The binder covers a mostly helical patch on phosphomevalonate kinase isoform X1 from Nilaparvata lugens. The target's C-terminal helix and tail form much of this surface, beside a stretch from nearer the N-terminus, and nonpolar side chains lie among charged and polar ones. Every structure and binding outcome here is inferred by computation, and none has been observed.

Target sequence: MERKSKPLVILLFSGKRKCGKDHITDLLLKRLMPENAAMVRLSAPIKHHWSRENNLDVEQLLGSGDYKENHRKAMVEWSEQIRAKDYGYFCRAAVRMIDDAHEKKIWIVSDTRRRTDLKWFRDNYDKNSIKTIRIVSSDDVRQKRGWTFVDGVDNAETECDLDSVEEWDMIFTNNNNEQEFEVQMSSLIEMCSL

Starting minibinder, 81 residues: SIVKILQKIIIFILEQLEPLAILILKVVSKINKIEDSDDPDSEENKKKIKFLKKILIIIRIRQKIFRKLLEYVFKEKKKYQ

This is the structural model for those sequences.
């Protein structure tokens, strides 16, 4: 654990594929200004490792295009094998990727997927600094965004494990309502007030 | 409708709270930079920190007022739902 990294607020986001978590967390980072906040993507170390092992274009894997979809099932399977051996591997790797970590008082963890992801942050940082956010979009809205069920992905633990979690600090409903969206964005910013 | 009016008030209050939250982050960041500097205990830096802490108190008072107002309006809106 790095002694230099002492954030005052850690936001742990989760949500199903196509719920809008990348969009929401990107906008939040912009509003908090990047000098105050860091984006932490747990998927980034997965995609970097997968790219190196298969000589793939890491920038396309980090995107949201068809290239990423072709490799998604294999990445899910590999990531679960690693989590079985070291539940904190990806959380630890993602935190080590933060630029100027001790200057960033707010960490936005965009993509928690397993209960052990939440546990790792609670075990390694001040529990009072941690806020958990579940982003929810209806199936209808997700389908309009291009979501289709993919066997081995949408029924994997990386997508379903958090479904039984009952206590969230906030549920962010993202169903294409601009006014609801802005109210909830303002609430997220309020949660980051020191 | 009453619910619609109360919702507009909630939006207004959140619009006031957002810049206060950002300003608090900026002031806290400045204090932390001075405390992490080569000479945090100099008389000049002590005065800067004291001044910044006074500014922070003022901002937090305004924030607390808006938070209390937000709490009240949410309570009123809930009565009509």
């Amino acid at each position: 654990m790095e002694r230099k990294s002492k954030p005052l607020v850690i936001l742990l986001f989760s949500g199903k594929r196509k719920c809008g978590k990348d969009h929401i967390t990107d906008l939040l980072l912009k509003r908090l200004m990047p000098e105050n906040a860091a984006m932490v993507r747990l998927s980034a170390p997965i995609k970097h490792h997968w790219s190196r092992e298969n000589n793939l274009d890491v920038e396309q894997l980090l995107g949201s295009g068809d290239y990423k979809e072709n490799h998604r099932k294999a990445m899910v399977e590999w990531s679960e094998q690693i989590r079985a051996k070291d539940y904190g591997y990806f959380c630890r790797a993602a935190v080590r990727m933060i630029d100027d970590a001790h200057e960033k008082k707010i960490w936005i963890v965009s993509d928690t997927r397993r209960r052990t992801d939440l546990k790792w942050f609670r075990d390694n940082y001040d529990k009072n600094s941690i806020k958990t956010i579940r982003i929810v979009s209806s199936d209808d809205v997700r389908q309009k965004r291009g979501w289709t069920f993919v066997d081995g992905v949408d029924n994997a633990e990386t997508e379903c494990d958090l479904d039984s979690v009952e206590e969230w600090d906030m549920i962010f409903t993202n169903n294409n309502n601009e006014q609801e969206f802005e109210v909830q964005m303002s609430s997220l910013i309020e949660m980051c007030s020191l | 409708s009453i619910v619609k009016i109360l919702q507009k008030i909630i939006i207004f209050i959140l619009e006031q709270l957002e810049p206060l939250a950002i300003l608090i982050l900026k002031v806290v960041s400045k204090i932390n930079k001075i405390e992490d500097s080569d000479d945090p205990d100099s008389e000049e830096n002590k005065k800067k920190i004291k001044f910044l802490k006074k500014i922070l108190i003022i901002i937090r008072i305004r924030q607390k007022i808006f938070r209390k107002l937000l709490e009240y309006v949410f309570k009123e809106k809930k009565k009509y739902q």

The binder's first helix supplies a row of mostly nonpolar contacts, plus a salt bridge from Glu18 to target Arg31. From its second helix, Arg60 and Gln63 hydrogen-bond to the target's tail, and Arg67 pairs with target Glu190. Each trial changes the incumbent, meaning the best binder so far.

## Trial 1

We begin with glycine in place of Ile22, tryptophan in place of Val28 and valine in place of Arg60. Predicted binding weakens. Ile22 rested on target Leu32, while the other two held target Leu194, Arg60 through a hydrogen bond that valine's side chain cannot make. The variant has no reliable pose, so its contacts are unknown.

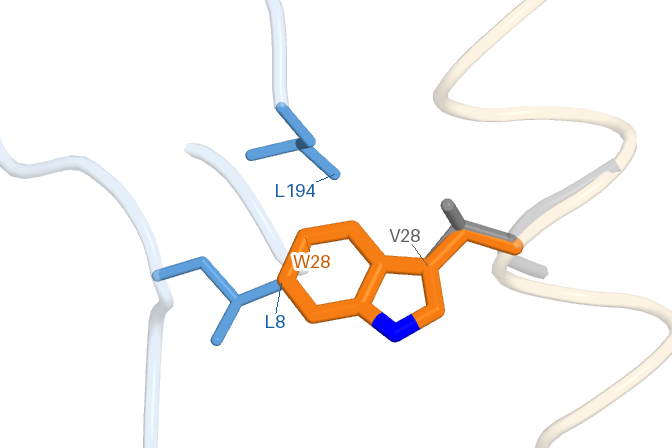
Tryptophan (orange) in place of Val28 (gray), overlaid on the earlier pose, with target Leu8 and Leu194 (blue). In every panel, a dashed line is a polar contact in that particular model; a bond that most other predictions lack is treated as absent in the text.

## Trial 2

Between the incumbent and a variant with phenylalanine in place of Leu17, glutamine in place of Ala21 and methionine in place of Lys26, the better predicted binder is the incumbent. The original residues met target Glu190, Ser193 and Met33, respectively. Added bulk may crowd the interface, but the variant's placement is too uncertain to tell.

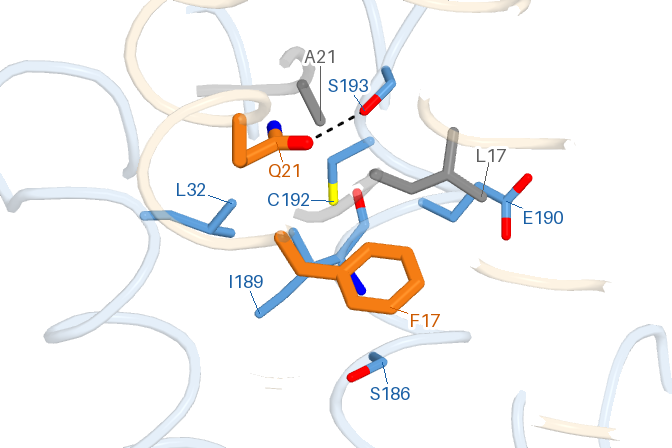
Glutamine at 21 and phenylalanine at 17, with target Ile189, Glu190 and Ser193.

## Trial 3

With proline in place of Leu14, histidine in place of Asn32 and lysine in place of Arg60, modelled binding suffers. No dependable pose emerges. Asn32 only grazed target Lys105, and Arg60 bonded to the tail. I suspect the proline, which disrupts helices and removes leucine's packing against target Val183 and Ser186.

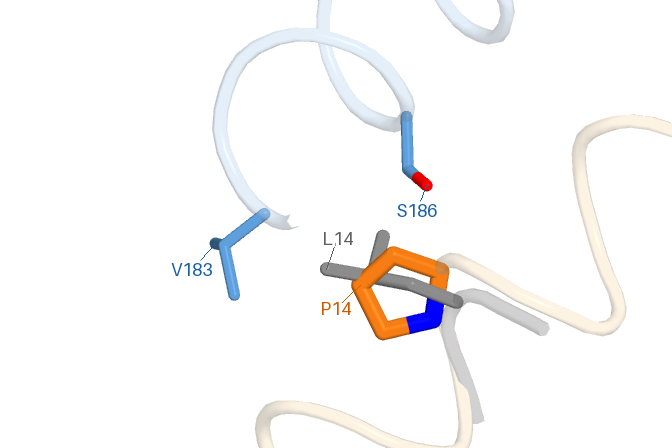
Proline in place of Leu14, overlaid on the earlier pose, with target Val183 and Ser186.

## Trial 4

For aspartate in place of Glu18, asparagine in place of Ala21 and tyrosine in place of Arg60, the predicted direction of binding is downward. Glu18 reached target Arg31, Ser186 and Ile189, and the other two touched the tail. Aspartate keeps the charge but may fall short, though there is no trustworthy pose to check.

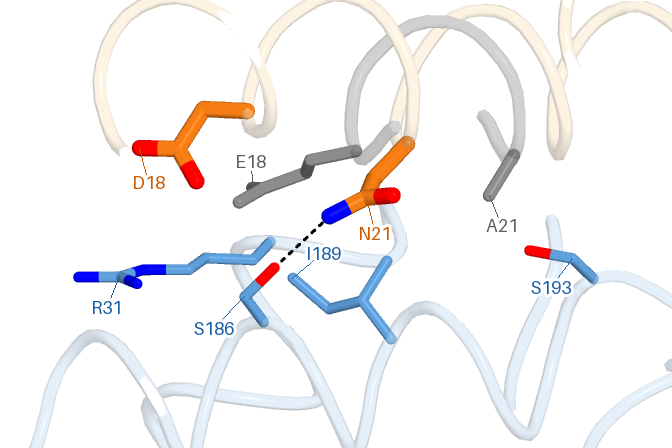
Aspartate at 18 and asparagine at 21, with target Arg31, Ser186 and Ser193.

## Trial 5

Carrying methionine in place of Ala21, lysine in place of Leu25 and aspartate in place of Asn32, the binder is expected to hold more weakly than the incumbent. Leu25 lay against target Ile106 and Leu194, nonpolar company that probably suits lysine poorly. The new contacts are unresolved.

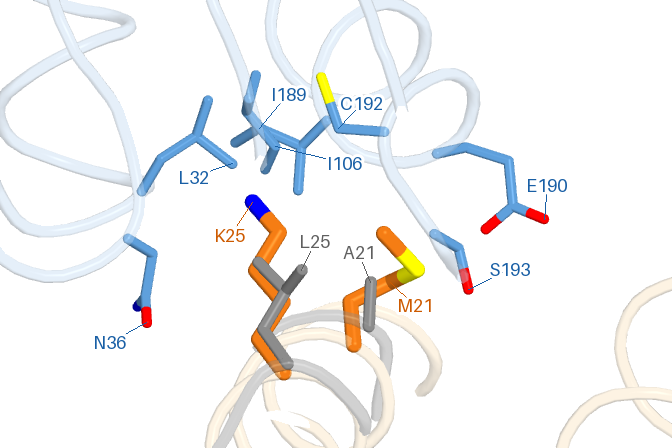
Lysine at 25 and methionine at 21, overlaid on the earlier pose, with target Ile106, Ile189 and Ser193.

## Trial 6

The changes are glutamate in place of Leu17, phenylalanine in place of Ile22 and proline in place of Ile24. Computed binding is weakened, and the pose is uncertain. Glutamate could repel target Glu190, which Leu17 touched, while proline could distort the helix where Ile24 met target Leu194.

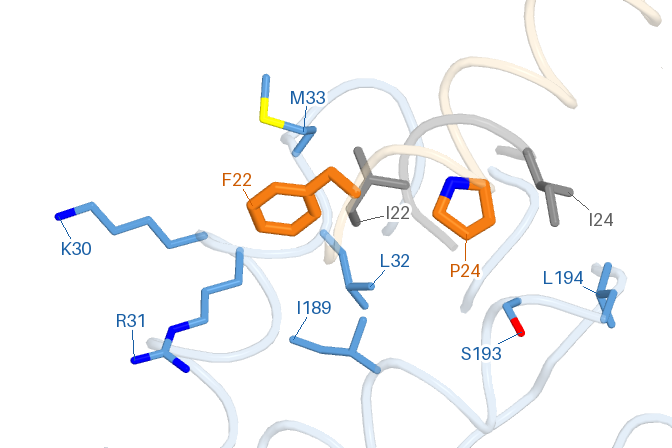
Phenylalanine at 22 and proline at 24, with target Leu32, Met33 and Leu194.

## Trial 7

Set asparagine in place of Leu14 and alanine in place of Ile22 against the incumbent, and the prediction favors the incumbent, still the starting design. The variant cannot be placed reliably. Both changes remove nonpolar surface, plausibly costing the packing on target Val183 and Leu32.

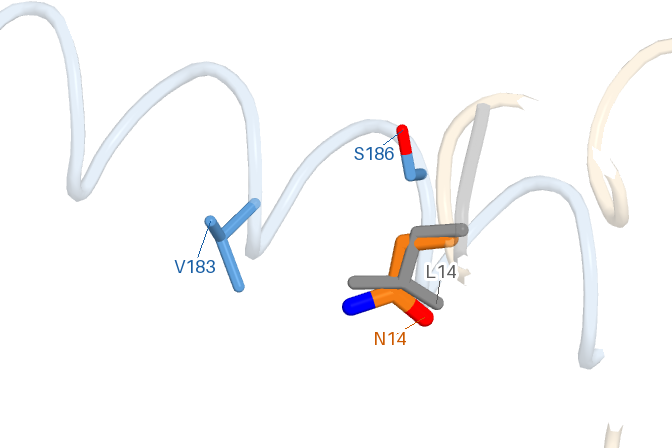
Asparagine in place of Leu14, overlaid on the earlier pose, with target Val183 and Ser186.

## Trial 8

With valine in place of Ala21, tryptophan in place of Ile24 and glutamate in place of Lys77, predicted binding improves greatly. Where alanine touched only target Ser193, valine also reaches Ile189 and Cys192. Tryptophan keeps the contact with target Leu194 and adds Ser193. Glu77 hydrogen-bonds to target Gln179, whereas lysine had no steady partner.

The pose shifts too: binder Ile10 and Leu14 pick up target Gln179 and Glu182, while binder Ile11, Glu18 and Leu25 let go of target Val183, Ser186 and Leu194, respectively. Fuller packing around the tail and a polar anchor at the far end probably help, though their shares cannot be separated. All three changes are carried forward.

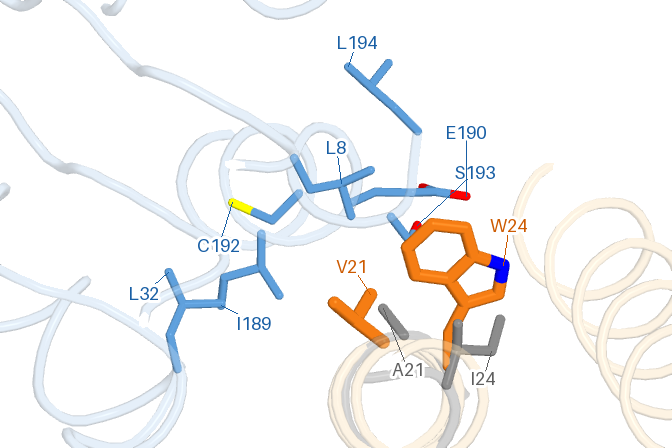
Valine at 21 and tryptophan at 24, with target Ile189, Cys192, Ser193 and Leu194.

## Trial 9

Leucine in place of Ile22 and lysine in place of Arg60 move predicted binding upward. Leucine keeps the contact with target Leu32, and lysine keeps the bond that arginine, in the shifted pose, made to the backbone of target Ser193. Those contacts don't explain the gain. Elsewhere, binder Ser29 now bonds to target Lys105, and binder Gln63 leans on target Glu190. Both changes join the incumbent.

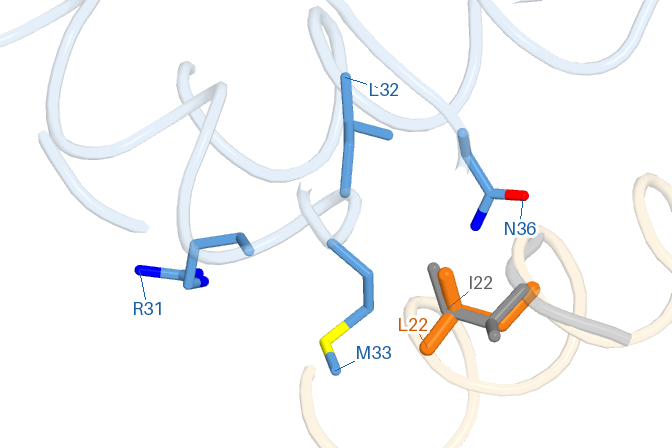
Leucine in place of Ile22, with target Arg31, Leu32, Met33 and Asn36.

## Trial 10

Carrying glutamate in place of Leu22 and asparagine in place of Phe74, the binder forms a far weaker modelled interaction, with no convincing pose. Leu22 covered target Leu32, and Phe74 lay across target Gln179, Glu180 and Val183. Polar replacements probably give up hydrophobic packing at both sites.

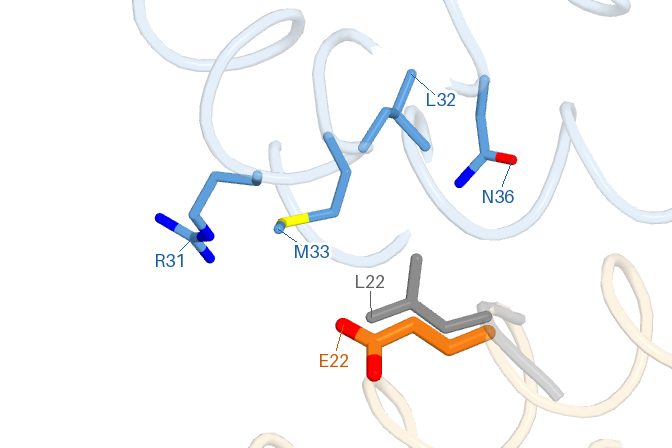
Glutamate in place of Leu22, overlaid on the earlier pose, with target Arg31, Leu32 and Met33.

## Trial 11

Of the incumbent and a variant with lysine in place of Gln7 and isoleucine in place of Trp24, the incumbent is predicted to bind better. Position 7 only brushes target Gln179 either way. Tryptophan spanned target Leu8, Ser193 and Leu194, whereas isoleucine reaches just Ser193. Binder Lys60 moves its bond to target Leu194, and binder Ser29 releases target Lys105. The lost ring seems the likelier cause.

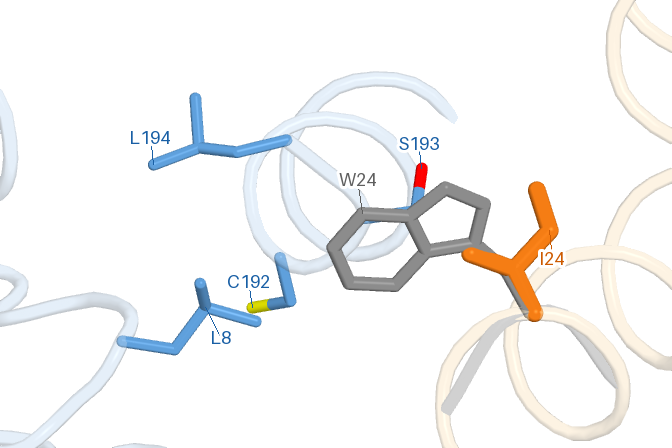
Isoleucine in place of Trp24, with target Leu8, Ser193 and Leu194.

## Trial 12

With glycine in place of Glu18 and lysine in place of Arg67, computed binding suffers badly, and the pose is undetermined. Glycine cannot bridge to target Arg31 and tends to loosen helices. Lysine stays positive, but may not match arginine's simultaneous hold on target Ser186 and Glu190.

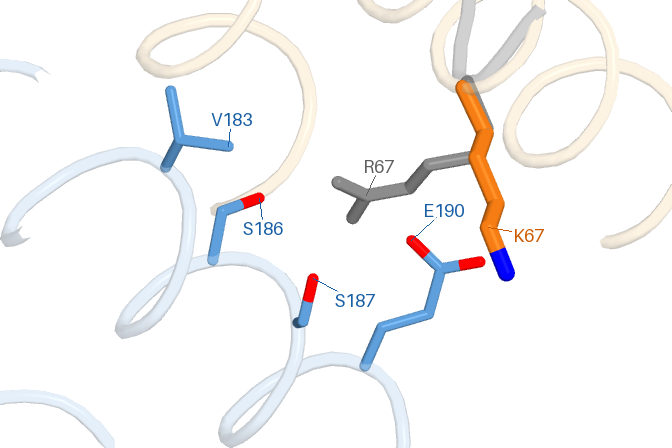
Lysine in place of Arg67, overlaid on the earlier pose, with target Ser186 and Glu190.

## Trial 13

Lysine in place of Glu18, proline in place of Gln63 and lysine in place of Arg67 send predicted binding sharply downward. Lacking a reliable pose, we can only infer why. Lys18 would face the like charge of target Arg31, and proline would strain the second helix while removing glutamine's bond to target Ser193.

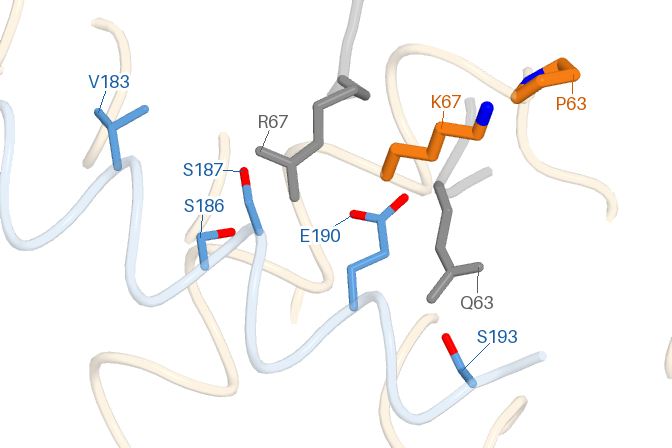
Lysine at 67 and proline at 63, overlaid on the earlier pose, with target Ser186, Glu190 and Ser193.

## Trial 14

Carrying leucine in place of Ile10, aspartate in place of Leu14 and glutamate in place of Val28, the binder is expected to bind far more weakly. It adopts a different pose. Position 10 loses target Gln179, Asp14 trades target Glu182 and Val183 for Arg92 and Arg96, and Glu28 pairs with target Lys85. These new salt bridges apparently cannot repay the loss of the original fit.

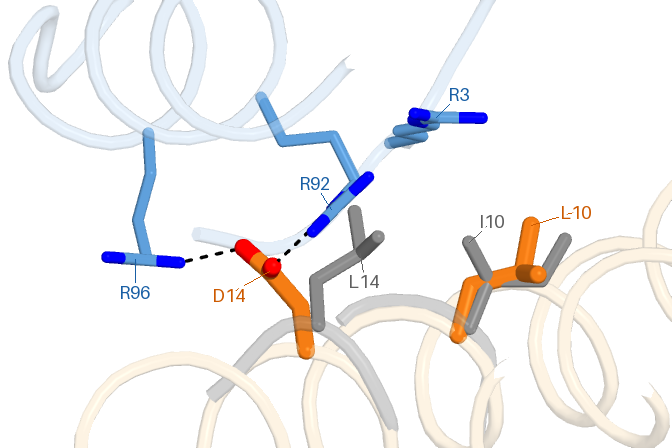
Aspartate at 14 and leucine at 10, with the old binder overlaid on the new pose, and target Arg3, Arg92 and Arg96.

## Trial 15

Here we have leucine in place of Lys60 and tyrosine in place of Phe74. Predicted binding is greatly weakened. Leucine loses the backbone bond to target Ser193 and merely skims the tail, and binder Gln63 comes off target Glu190. Tyrosine retains target Val183 but loses Gln179 and Glu180. Either change could contribute.

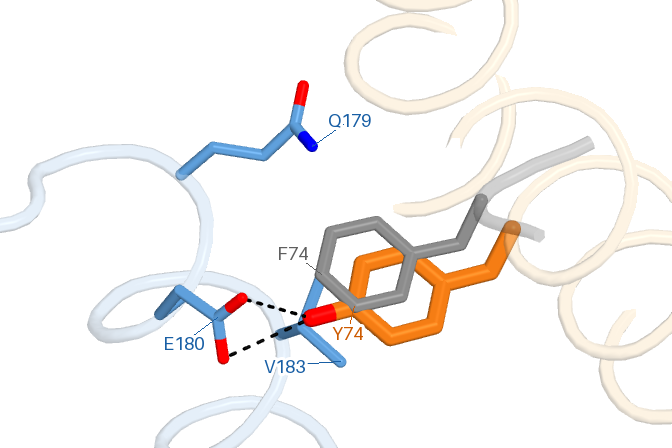
Tyrosine in place of Phe74, with target Gln179, Glu180 and Val183.

## Trial 16

Between the incumbent and a variant with asparagine in place of Val21, tyrosine in place of Leu25 and isoleucine in place of Phe74, the incumbent is by far the better predicted binder. Val21 nestled among target Ile189, Glu190, Cys192 and Ser193, and Leu25 against target Asn36 and Ile106. Polarity at the first site or bulk at the second may hurt, but no firm pose confirms it.

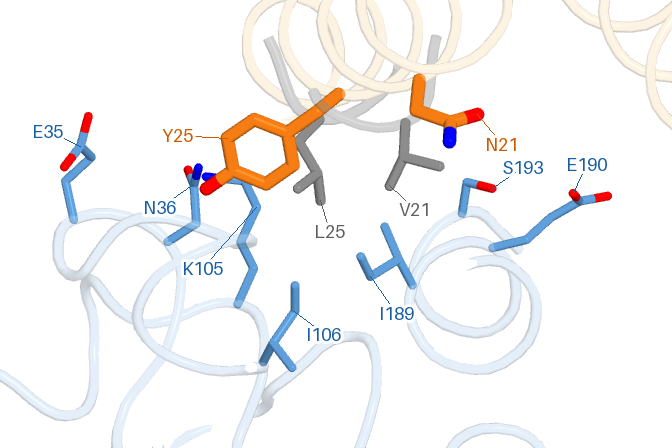
Tyrosine at 25 and asparagine at 21, overlaid on the earlier pose, with target Asn36, Ile106 and Ile189.

## Trial 17

With isoleucine in place of Val27, leucine in place of Phe74 and glutamate in place of Lys75, modelled binding improves, and all three are kept. The contacts hardly explain it. Positions 27 and 75 have no steady target partner before or after, and Leu74 retains only target Val183. Binder Arg67 adds packing on target Glu190, but binder Lys78 loses its salt bridge to target Glu180. Since Tyr74 shed the same contacts as Leu74, the lost Lys60 bond becomes the stronger suspect in trial 15.

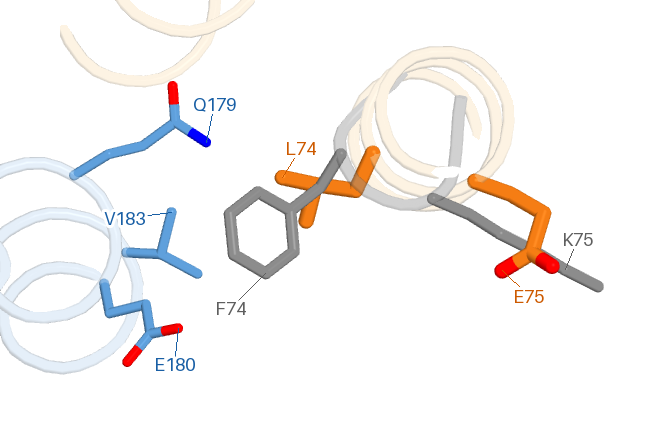
Leucine at 74 and glutamate at 75, with target Gln179, Glu180 and Val183.

## Trial 18

For tyrosine in place of Leu14, glutamate in place of Arg67 and leucine in place of Glu77, predicted binding heads steeply downward, leaving no credible pose. Glu67 would probably repel target Glu190, arginine's former partner. Leucine's side chain cannot hydrogen-bond to target Gln179, and tyrosine may crowd target Glu182 and Val183.

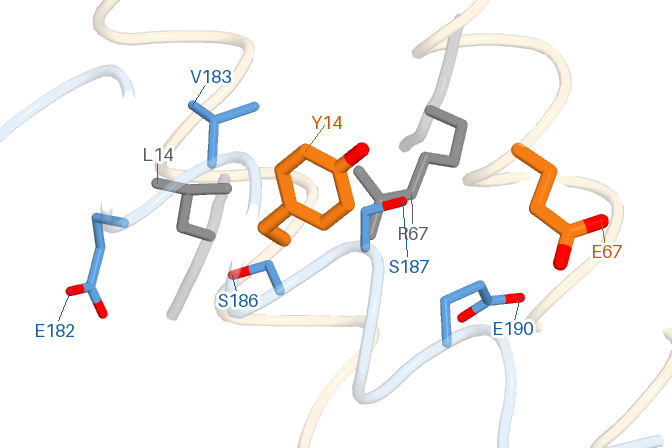
Glutamate at 67 and tyrosine at 14, with target Glu182, Val183, Ser186 and Glu190.

## What the predictions favor

The best design overall comes from trial 17 and is predicted to bind far better than the start. It carries Val21, Leu22, Trp24, Ile27, Lys60, Leu74, Glu75 and Glu77.

Final sequence: SIVKILQKIIIFILEQLEPLVLLWLKIVSKINKIEDSDDPDSEENKKKIKFLKKILIIIKIRQKIFRKLLEYVLEEEKKYQ

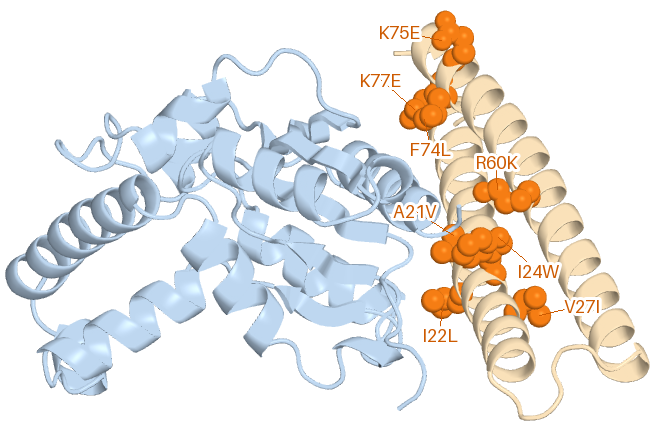
The whole final complex, with the target pale blue, the binder pale orange and side chains that differ from the start as orange spheres.

Because the changes always came in groups, the preference at any one position is an inference. On the binder's first helix, the predictions favor a nonpolar face: leucine at 14 against target Val183, a compact valine at 21 beside target Ile189, leucines at 22 and 25 on target Leu32 and Ile106, and a broad aromatic ring at 24 over the tail. On the second helix, leucine at 74 appears sufficient to cover target Val183.

Around that packing, they favor long polar side chains matched to their partners: glutamate at 18 for target Arg31, arginine at 67 for target Ser186 and Glu190, hydrogen-bonding lysine and glutamine at 60 and 63 for target Ser193, and glutamate at 77 for target Gln179. They disfavor designs that put proline or glycine in these helices, reverse the charge at 18 or 67, or bring polar or charged side chains into positions 14, 21, 22 and 25.